Nanobody substitutions against an NADPH-dependent FMN reductase

The target was an NADPH-dependent FMN reductase from Comamonadaceae.

Target sequence: MQIVPLDDIPSYNADLDGEAPPEPVARLKSAVAGADGLVLCSPEYNYGMPGVLKNAIDWASRPGFASPLKGKPALIMTASPGTAGGVRAQAQIRDALAATLARPLVRQHVAIANVASRIQDGRLVDAPTLDFIRAALEELLDEIALLAGARLNPSASPR

Starting nanobody sequence: QVQLQESGGGLVQAGGSLRLSCAASGRILSNYTLGWFRKAPGKEREFVAAISDILGSIYYADSVKGRFAFSRDNAKNTVYLQMNSLKPEDTAVYYCVAAKIVIIGLGGFNNFLYWGQGTQVTVSS

The two are predicted to dock like this:
Amino acid sequence: MQIVPLDDIPSYNADLDGEAPPEPVARLKSAVAGADGLVLCSPEYNYGMPGVLKNAIDWASRPGFASPLKGKPALIMTASPGTAGGVRAQAQIRDALAATLARPLVRQHVAIANVASRIQDGRLVDAPTLDFIRAALEELLDEIALLAGARLNPSASPR
Amino acid sequence: QVQLQESGGGLVQAGGSLRLSCAASGRILSNYTLGWFRKAPGKEREFVAAISDILGSIYYADSVKGRFAFSRDNAKNTVYLQMNSLKPEDTAVYYCVAAKIVIIGLGGFNNFLYWGQGTQVTVSS
């Protein structure tokens, strides 16, 4: 897996969205374009996704309807210290990805409540939560495999 | 563009062994997630085993833990599934997948994926 940090991505600005986008944006778009699938990891801030994540989506969604996000399978994972686990961020992120023509995975949401109590020494240690995340990642891999089979053998796929 | 070719299937007695191979026509990149799935008649497609390139972690479906072993030979651009102690319920079409997965997120949440990929257990004397 490849991890793309968000901290050096400038705020989206159409004046910067030209022939030579900022290097962190080019890095983000290249990573998304080369990916067979995405995992979006987000807390919930103010009933939504963090601004830095939305900013990354705004950049990665360019050019409109022909971006590297188009057709990309994605697993959304949210967490919160409270009891809701970021369900509102889940909804916002899913909506934004749909607008980009991405393929957010249709499954039981990975929304992790009370996340502080599940972390020890900066690591997620809760066995039921880890098993749930593994099941979600298996479904992402299965979706990727399904799409790869269709792309590799389009004439061999009966209708 | 990577194409995958499975081989090593066949007929075997219950309790026997087979080794499946999956060869890439290009290079297997170190940042790929690799996995095996199977489809039996009348059953849904089932996850069997996967390896993450992060920390070299391998994880298995509960139905095959302790009997199947996933391995990789980077020199040959090939992955293997060693299937031991085979049972009639293991009868299926087996296929491999190679996927480049990119994580987009805030720093602390990358730990979920680290632990969600399983852990390599090395046992020494």
């Amino acid at each position: 897996m490849q991890i793309v940090p968000l901290d050096d991505i400038p705020s989206y600005n159409a004046d910067l969205d030209g022939e030579a986008p900022p290097e962190p944006v080019a890095r983000l778009k290249s990573a998304v374009a080369g990916a067979d699938g995405l995992v979006l990891c987000s807390p919930e801030y103010n009933y939504g996704m963090p601004g830095v994540l939305k900013n990354a989506i705004d950049w990665a969604s360019r050019p409109g309807f022909a971006s590297p996000l188009k057709g990309k399978p994605a697993l959304i994972m949210t967490a919160s210290p409270g009891t809701a686990g970021g369900v509102r961020a889940q909804a916002q992120i899913r909506d934004a990805l749909a607008a980009t023509l991405a393929r957010p995975l249709v499954r039981q949401h990975v929304a992790i409540a009370n996340v502080a109590s599940r972390i020890q020494d900066g690591r997620l240690v809760d066995a039921p939560t880890l098993d749930f995340i593994r099941a979600a990642l298996e479904e992402l891999l299965d979706e990727i495999a399904l799409l790869a089979g269709a792309r590799l053998n389009p004439s061999a796929s009966p209708r | 563009q990577v194409q995958l070719q499975e081989s090593g299937g066949g007929l075997v007695q219950a309790g026997g062994s087979l080794r499946l191979s999956c060869a890439a026509s290009g290079r297997i990149l170190s940042n790929y997630t690799l996995g095996w799935f199977r489809k039996a008649p009348g059953k849904e497609r089932e996850f069997v085993a996967a390896i993450s390139d992060i920390l070299g972690s391998i994880y298995y479906a509960d139905s095959v833990k302790g009997r199947f072993a996933f391995s990789r030979d980077n020199a040959k651009n090939t992955v293997y599934l060693q299937m031991n102690s085979l049972k009639p319920e293991d009868t299926a079409v087996y296929y491999c997948v190679a996927a480049k997965i990119v994580i987009i997120g805030l720093g602390g949440f990358n730990n979920f994926l680290y632990w969600g990929q399983g852990t390599q257990v090395t046992v020494s004397s």

All structures and binding outcomes here were predicted from computed models, and none was measured.

Trial 1 made V97S and I104V in the binder's CDR3 (numbering is sequential along each chain). Judged against the starting design, the variant's predicted hold on the target was looser. V97 had touched target A145, while I104 had lain against target L6 and L38. The variant could not be placed reliably, so lost hydrophobic contact was only a possible cause.

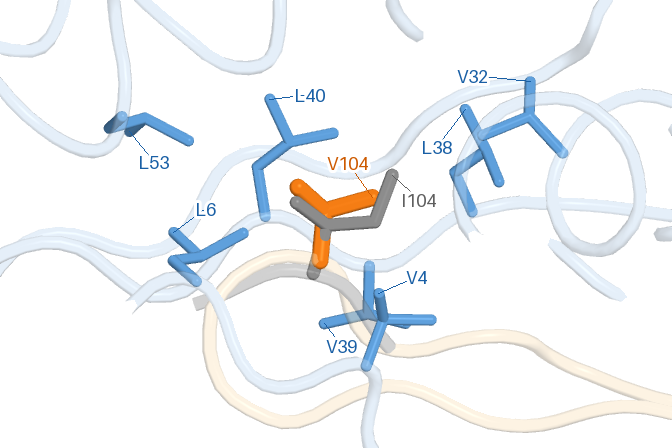
I104V near target L6, L38 and V39, with the old side chain gray, the new one orange and target residues blue. Each close-up shows one of several predicted models, with close polar atoms joined by dashes; some don't hold up in repeat predictions, and the text doesn't count them.

Trial 2 made K100R, I104L and L106V in CDR3. Together they were predicted to improve binding, and the variant became the running best. R100 added a salt bridge to target D36 and a hydrogen bond to the backbone of target G34. L104 met target V4 and L40 instead of L6 and L38, while V106 still touched target P43, P50 and V52. All three kept their backbone hydrogen bonds, suggesting a better side-chain fit on an unchanged strand pairing.

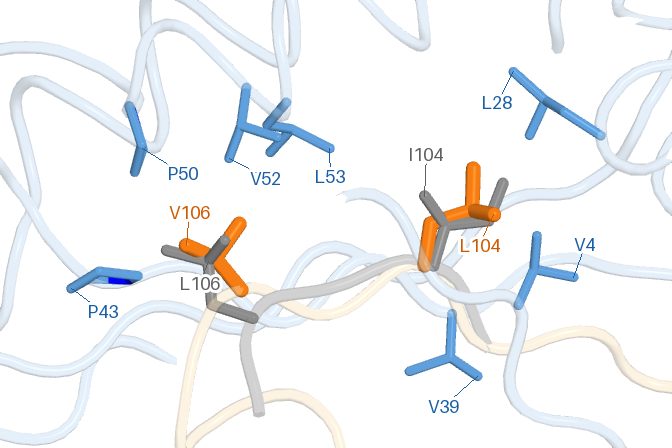
I104L and L106V near target V4, V39, P43, P50 and V52.

Trial 3 made I54Y in CDR2 and G107P in CDR3. Under these substitutions the modelled interface became stronger, and both were kept. Y54 reached target I3 as well as M1. P107 touched target L6, D7 and V52, where glycine had made no lasting contact. Either ring may have helped by burying more surface, and proline may also have stiffened the loop.

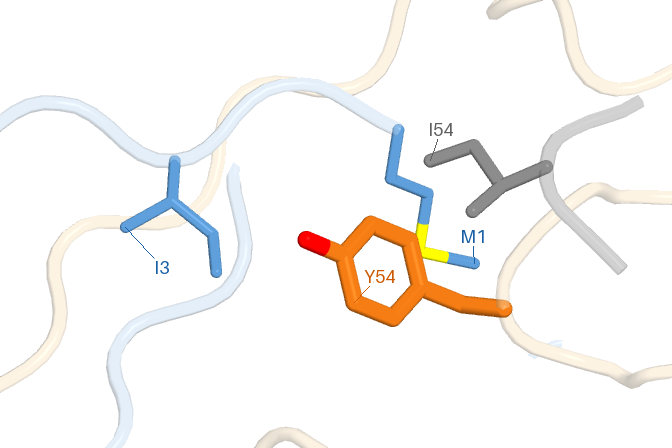
I54Y beside target M1 and I3, with the old binder laid onto the new pose.

Trial 4 made V102R and F109I in CDR3. The variant's predicted binding fell far short of the running best. V102 had sat among target V4, A31, A35 and L38, and F109 against target S42, P43 and A79. No dependable structure emerged, but a long, charged arginine plausibly suited the small nonpolar pocket poorly.

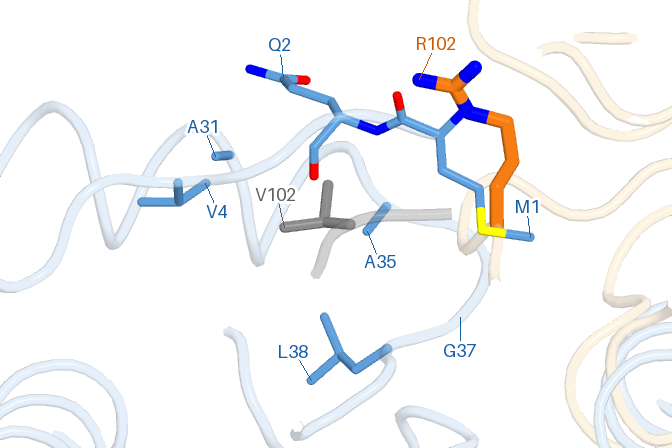
V102R among target V4, A31, A35 and L38, with the variant laid onto the earlier design's pose.

Trial 5 made A99I in CDR3. In silico, predicted affinity declined sharply relative to the running best. Isoleucine kept alanine's contact with target I144 and added L141 on the same helix. However, binder F37 shifted from target L141 and D142 to A145, and binder R45 lost its salt bridge to target D142. In this design, the extra bulk may have disturbed how the framework met the helix.

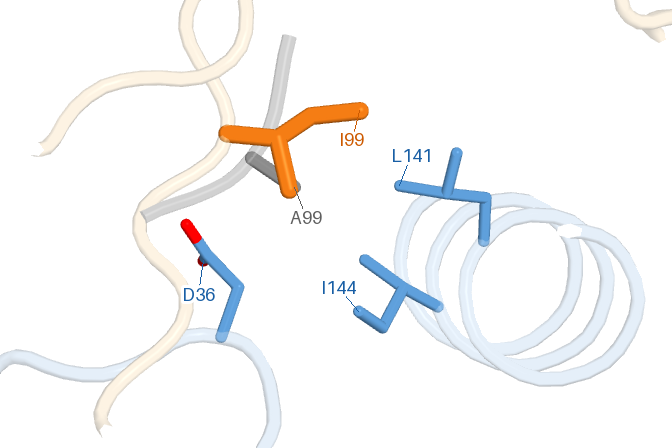
A99I near target D36, L141 and I144.

Trial 6 made S52D and I58T in CDR2 and F112I in CDR3. The variant's predicted hold was firmer than that of the running best, which it replaced. Serine had only grazed target M1, whereas D52 hydrogen-bonded to its backbone, as binder D53 ceased to do. Position 58 made no lasting contact either way. Binder I112 met target V115 and I119, leaving a patch that included target C41, M77 and A79. No single substitution could be credited.

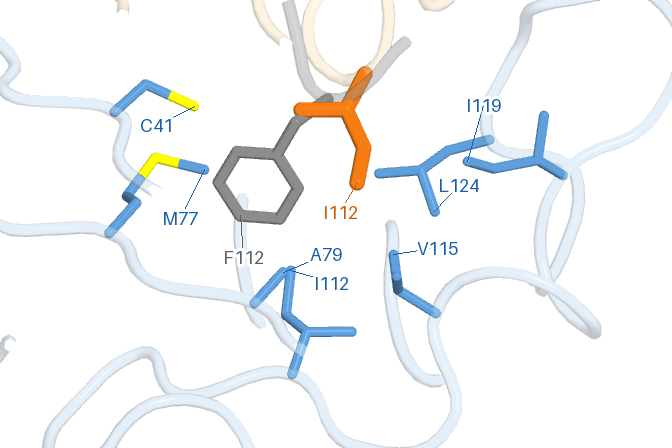
Binder F112I near target C41, M77, A79, V115 and I119.

Trial 7 made G35A in CDR1 and V106K in CDR3. The pair was predicted to impair binding severely and was dropped. G35 had only brushed target L141, while V106 had nestled against target S42, P43, P50, V52 and L53. The variant had no reliable placement, though burying lysine's charge in that largely nonpolar site was a likely cost.

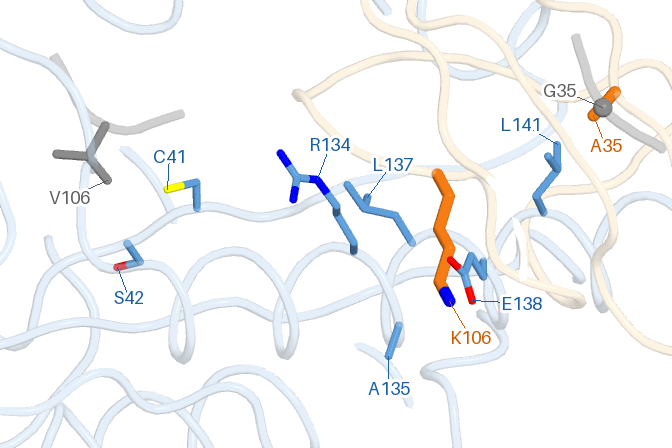
V106K and G35A with target C41, S42, E138 and L141, the variant laid onto the earlier design's pose.

Trial 8 made Y59I in CDR2. The modelled interface became weaker, so tyrosine stayed. It had rested against target E138, whereas isoleucine touched target R134, and binder R45 and V97 lost contacts with the same helix. The long, polar-tipped ring may have suited this charged surface better.

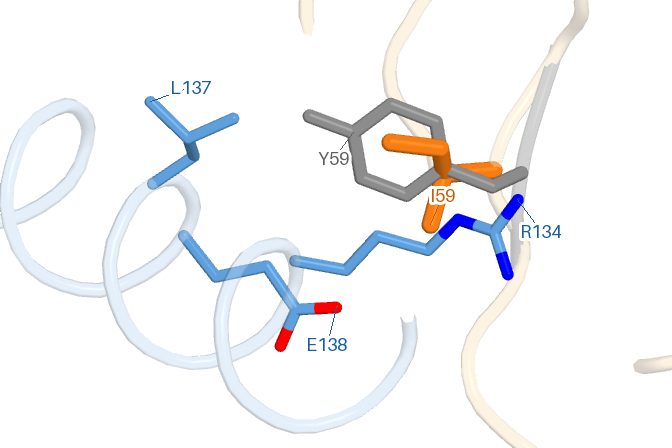
Y59I near target R134, L137 and E138.

Trial 9 made D52E and Y59E in CDR2 and A98F in CDR3. The variant's computed binding greatly underperformed the running best. E52 still touched target M1 but lost the hydrogen bond, E59 only skimmed target R134, and F98 hardly met target D36, like alanine before it. Glutamate may have been too long at position 52 and repelled by target E138 at position 59.

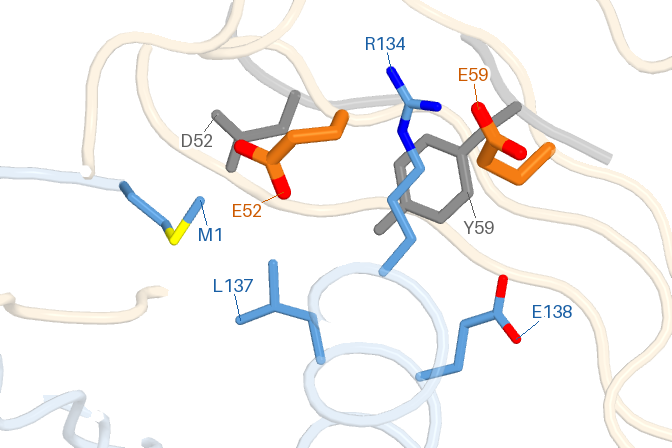
Y59E and D52E near target M1, R134, L137 and E138.

Trial 10 made I101W and N110Y in CDR3. In silico, predicted affinity fell far below that of the running best. I101 had fitted between target M1, L140 and I144, and N110 had touched target I3. The new contacts could not be established, but tryptophan was plausibly too large for that space.

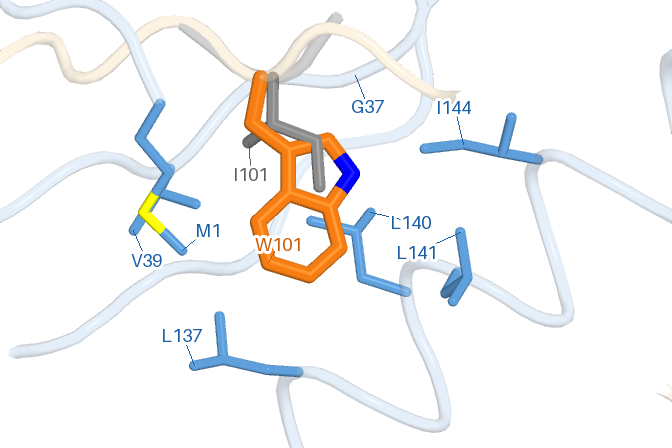
I101W among target M1, V39, L140 and I144.

Trial 11 made Y54F and L55N in CDR2 and R100A in CDR3. Judged against the running best, the predicted hold was looser. F54 kept target M1 but lost I3, and N55 gave up leucine's contact with target M1. A100 retained the backbone bonds to target D36 and G37 but no longer reached G34. These side-chain losses may have added up.

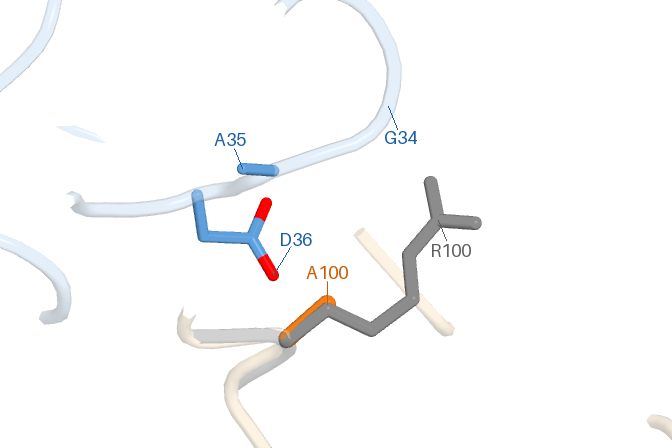
R100A beside target G34, A35 and D36.

Trial 12 made D52Y in CDR2 and G105E in CDR3. They were predicted to impair binding and were not kept. Y52 touched target M1 and L137 without aspartate's hydrogen bond, and E105 lay against target C41, which glycine had scarcely reached. The added contact apparently did not offset the lost bond or the cost of a charge near nonpolar residues.

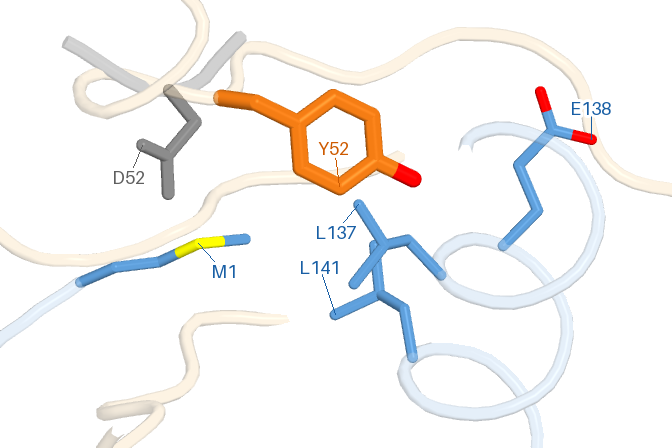
D52Y near target M1, L137, E138 and L141.

Trial 13 made Y54I, L104I and P107G, restoring three starting residues. Under these reversions the modelled interface became weaker than in the running best. Position 54 lost target I3, position 107 lost target D7, and position 104 traded target L40 for L6. This agreed with trials 2 and 3 without separating the three effects.

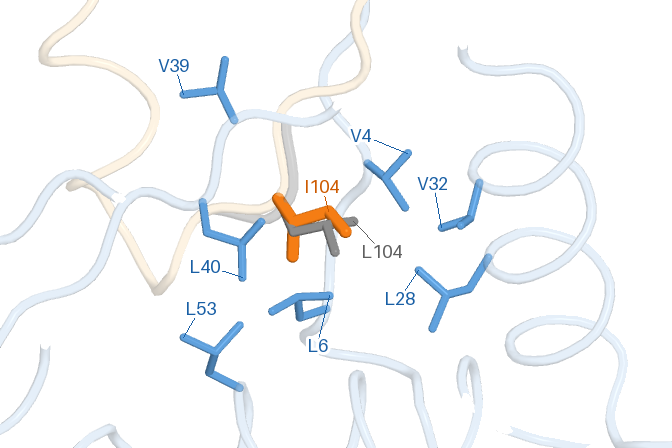
L104I near target V4, L6, L28 and L40.

Trial 14 made L55F in CDR2 and L104I and N111R in CDR3. The variant's predicted binding underperformed the running best. F55 added target L137 and R111 reached target I119, but I104 again exchanged target L40 for L6, and binder N31 lost its backbone bond to target M1. Those losses may have outweighed the gains.

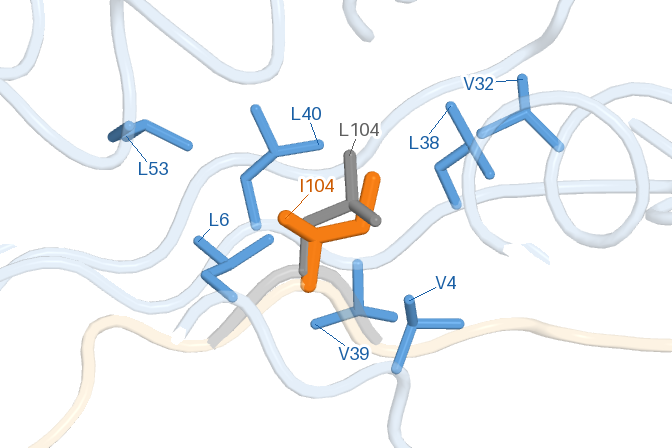
L104I near target L6, L38, V39 and L40.

Trial 15 made A99I again, now on a design carrying S52D, I58T and F112I. In silico, predicted affinity improved over the running best, and the substitution was kept. I99 added target D36 and L141 to alanine's contact with I144. Binder F37 again shifted to target A145, but this time binder E44 and R45 gained contacts with target L146 and A145, respectively. The contrast with trial 5 suggested that the intervening substitutions let the framework accommodate isoleucine, though the contacts did not show how.

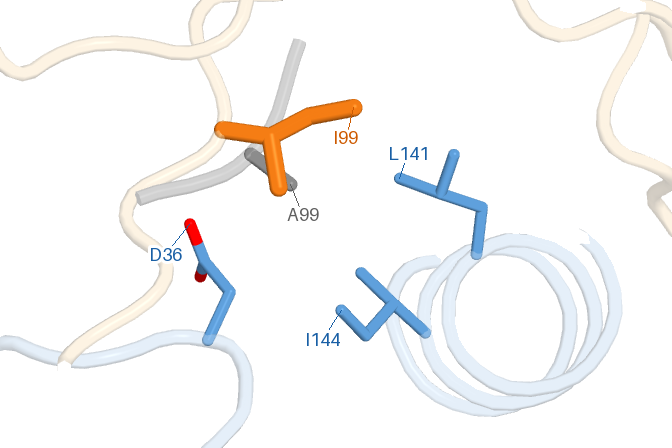
A99I beside target D36, L141 and I144.

The design from trial 15 was the best overall, with far better predicted binding than the start and a confidently modelled interface. It carried S52D, I54Y, I58T, A99I, K100R, I104L, L106V, G107P and F112I.

Final sequence: QVQLQESGGGLVQAGGSLRLSCAASGRILSNYTLGWFRKAPGKEREFVAAIDDYLGSTYYADSVKGRFAFSRDNAKNTVYLQMNSLKPEDTAVYYCVAIRIVILGVPGFNNILYWGQGTQVTVSS

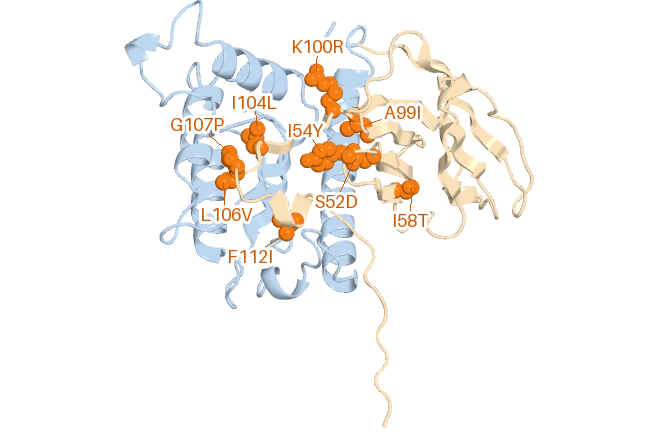
The final complex, with the target pale blue, the binder pale orange and side chains that differ from the start as orange spheres.

Overall, the predictions favored a CDR3 whose residues 100 to 106 paired through their backbone with target Q2 and V4 on one side and target D36 to C41 on the other. Along it they favored medium-sized aliphatic side chains (I101, V102, I103, L104 and V106), flanked by R100 and P107, with nonpolar F109 and I112 further on. In CDR2 they favored D52 hydrogen-bonding to target M1, Y54 and L55 covering the target's N terminus, and Y59 against the helix bearing target E138. Most of these preferences came from grouped substitutions, and binder I103 was never varied.

The predictions disfavored variants with a charge at binder position 102 or 106, tryptophan at 101, a residue larger than aspartate at 52, or no tyrosine at 59. Isoleucine at 99 was favored only after other positions had changed, so a substitution rejected on one design could be worth retesting on another.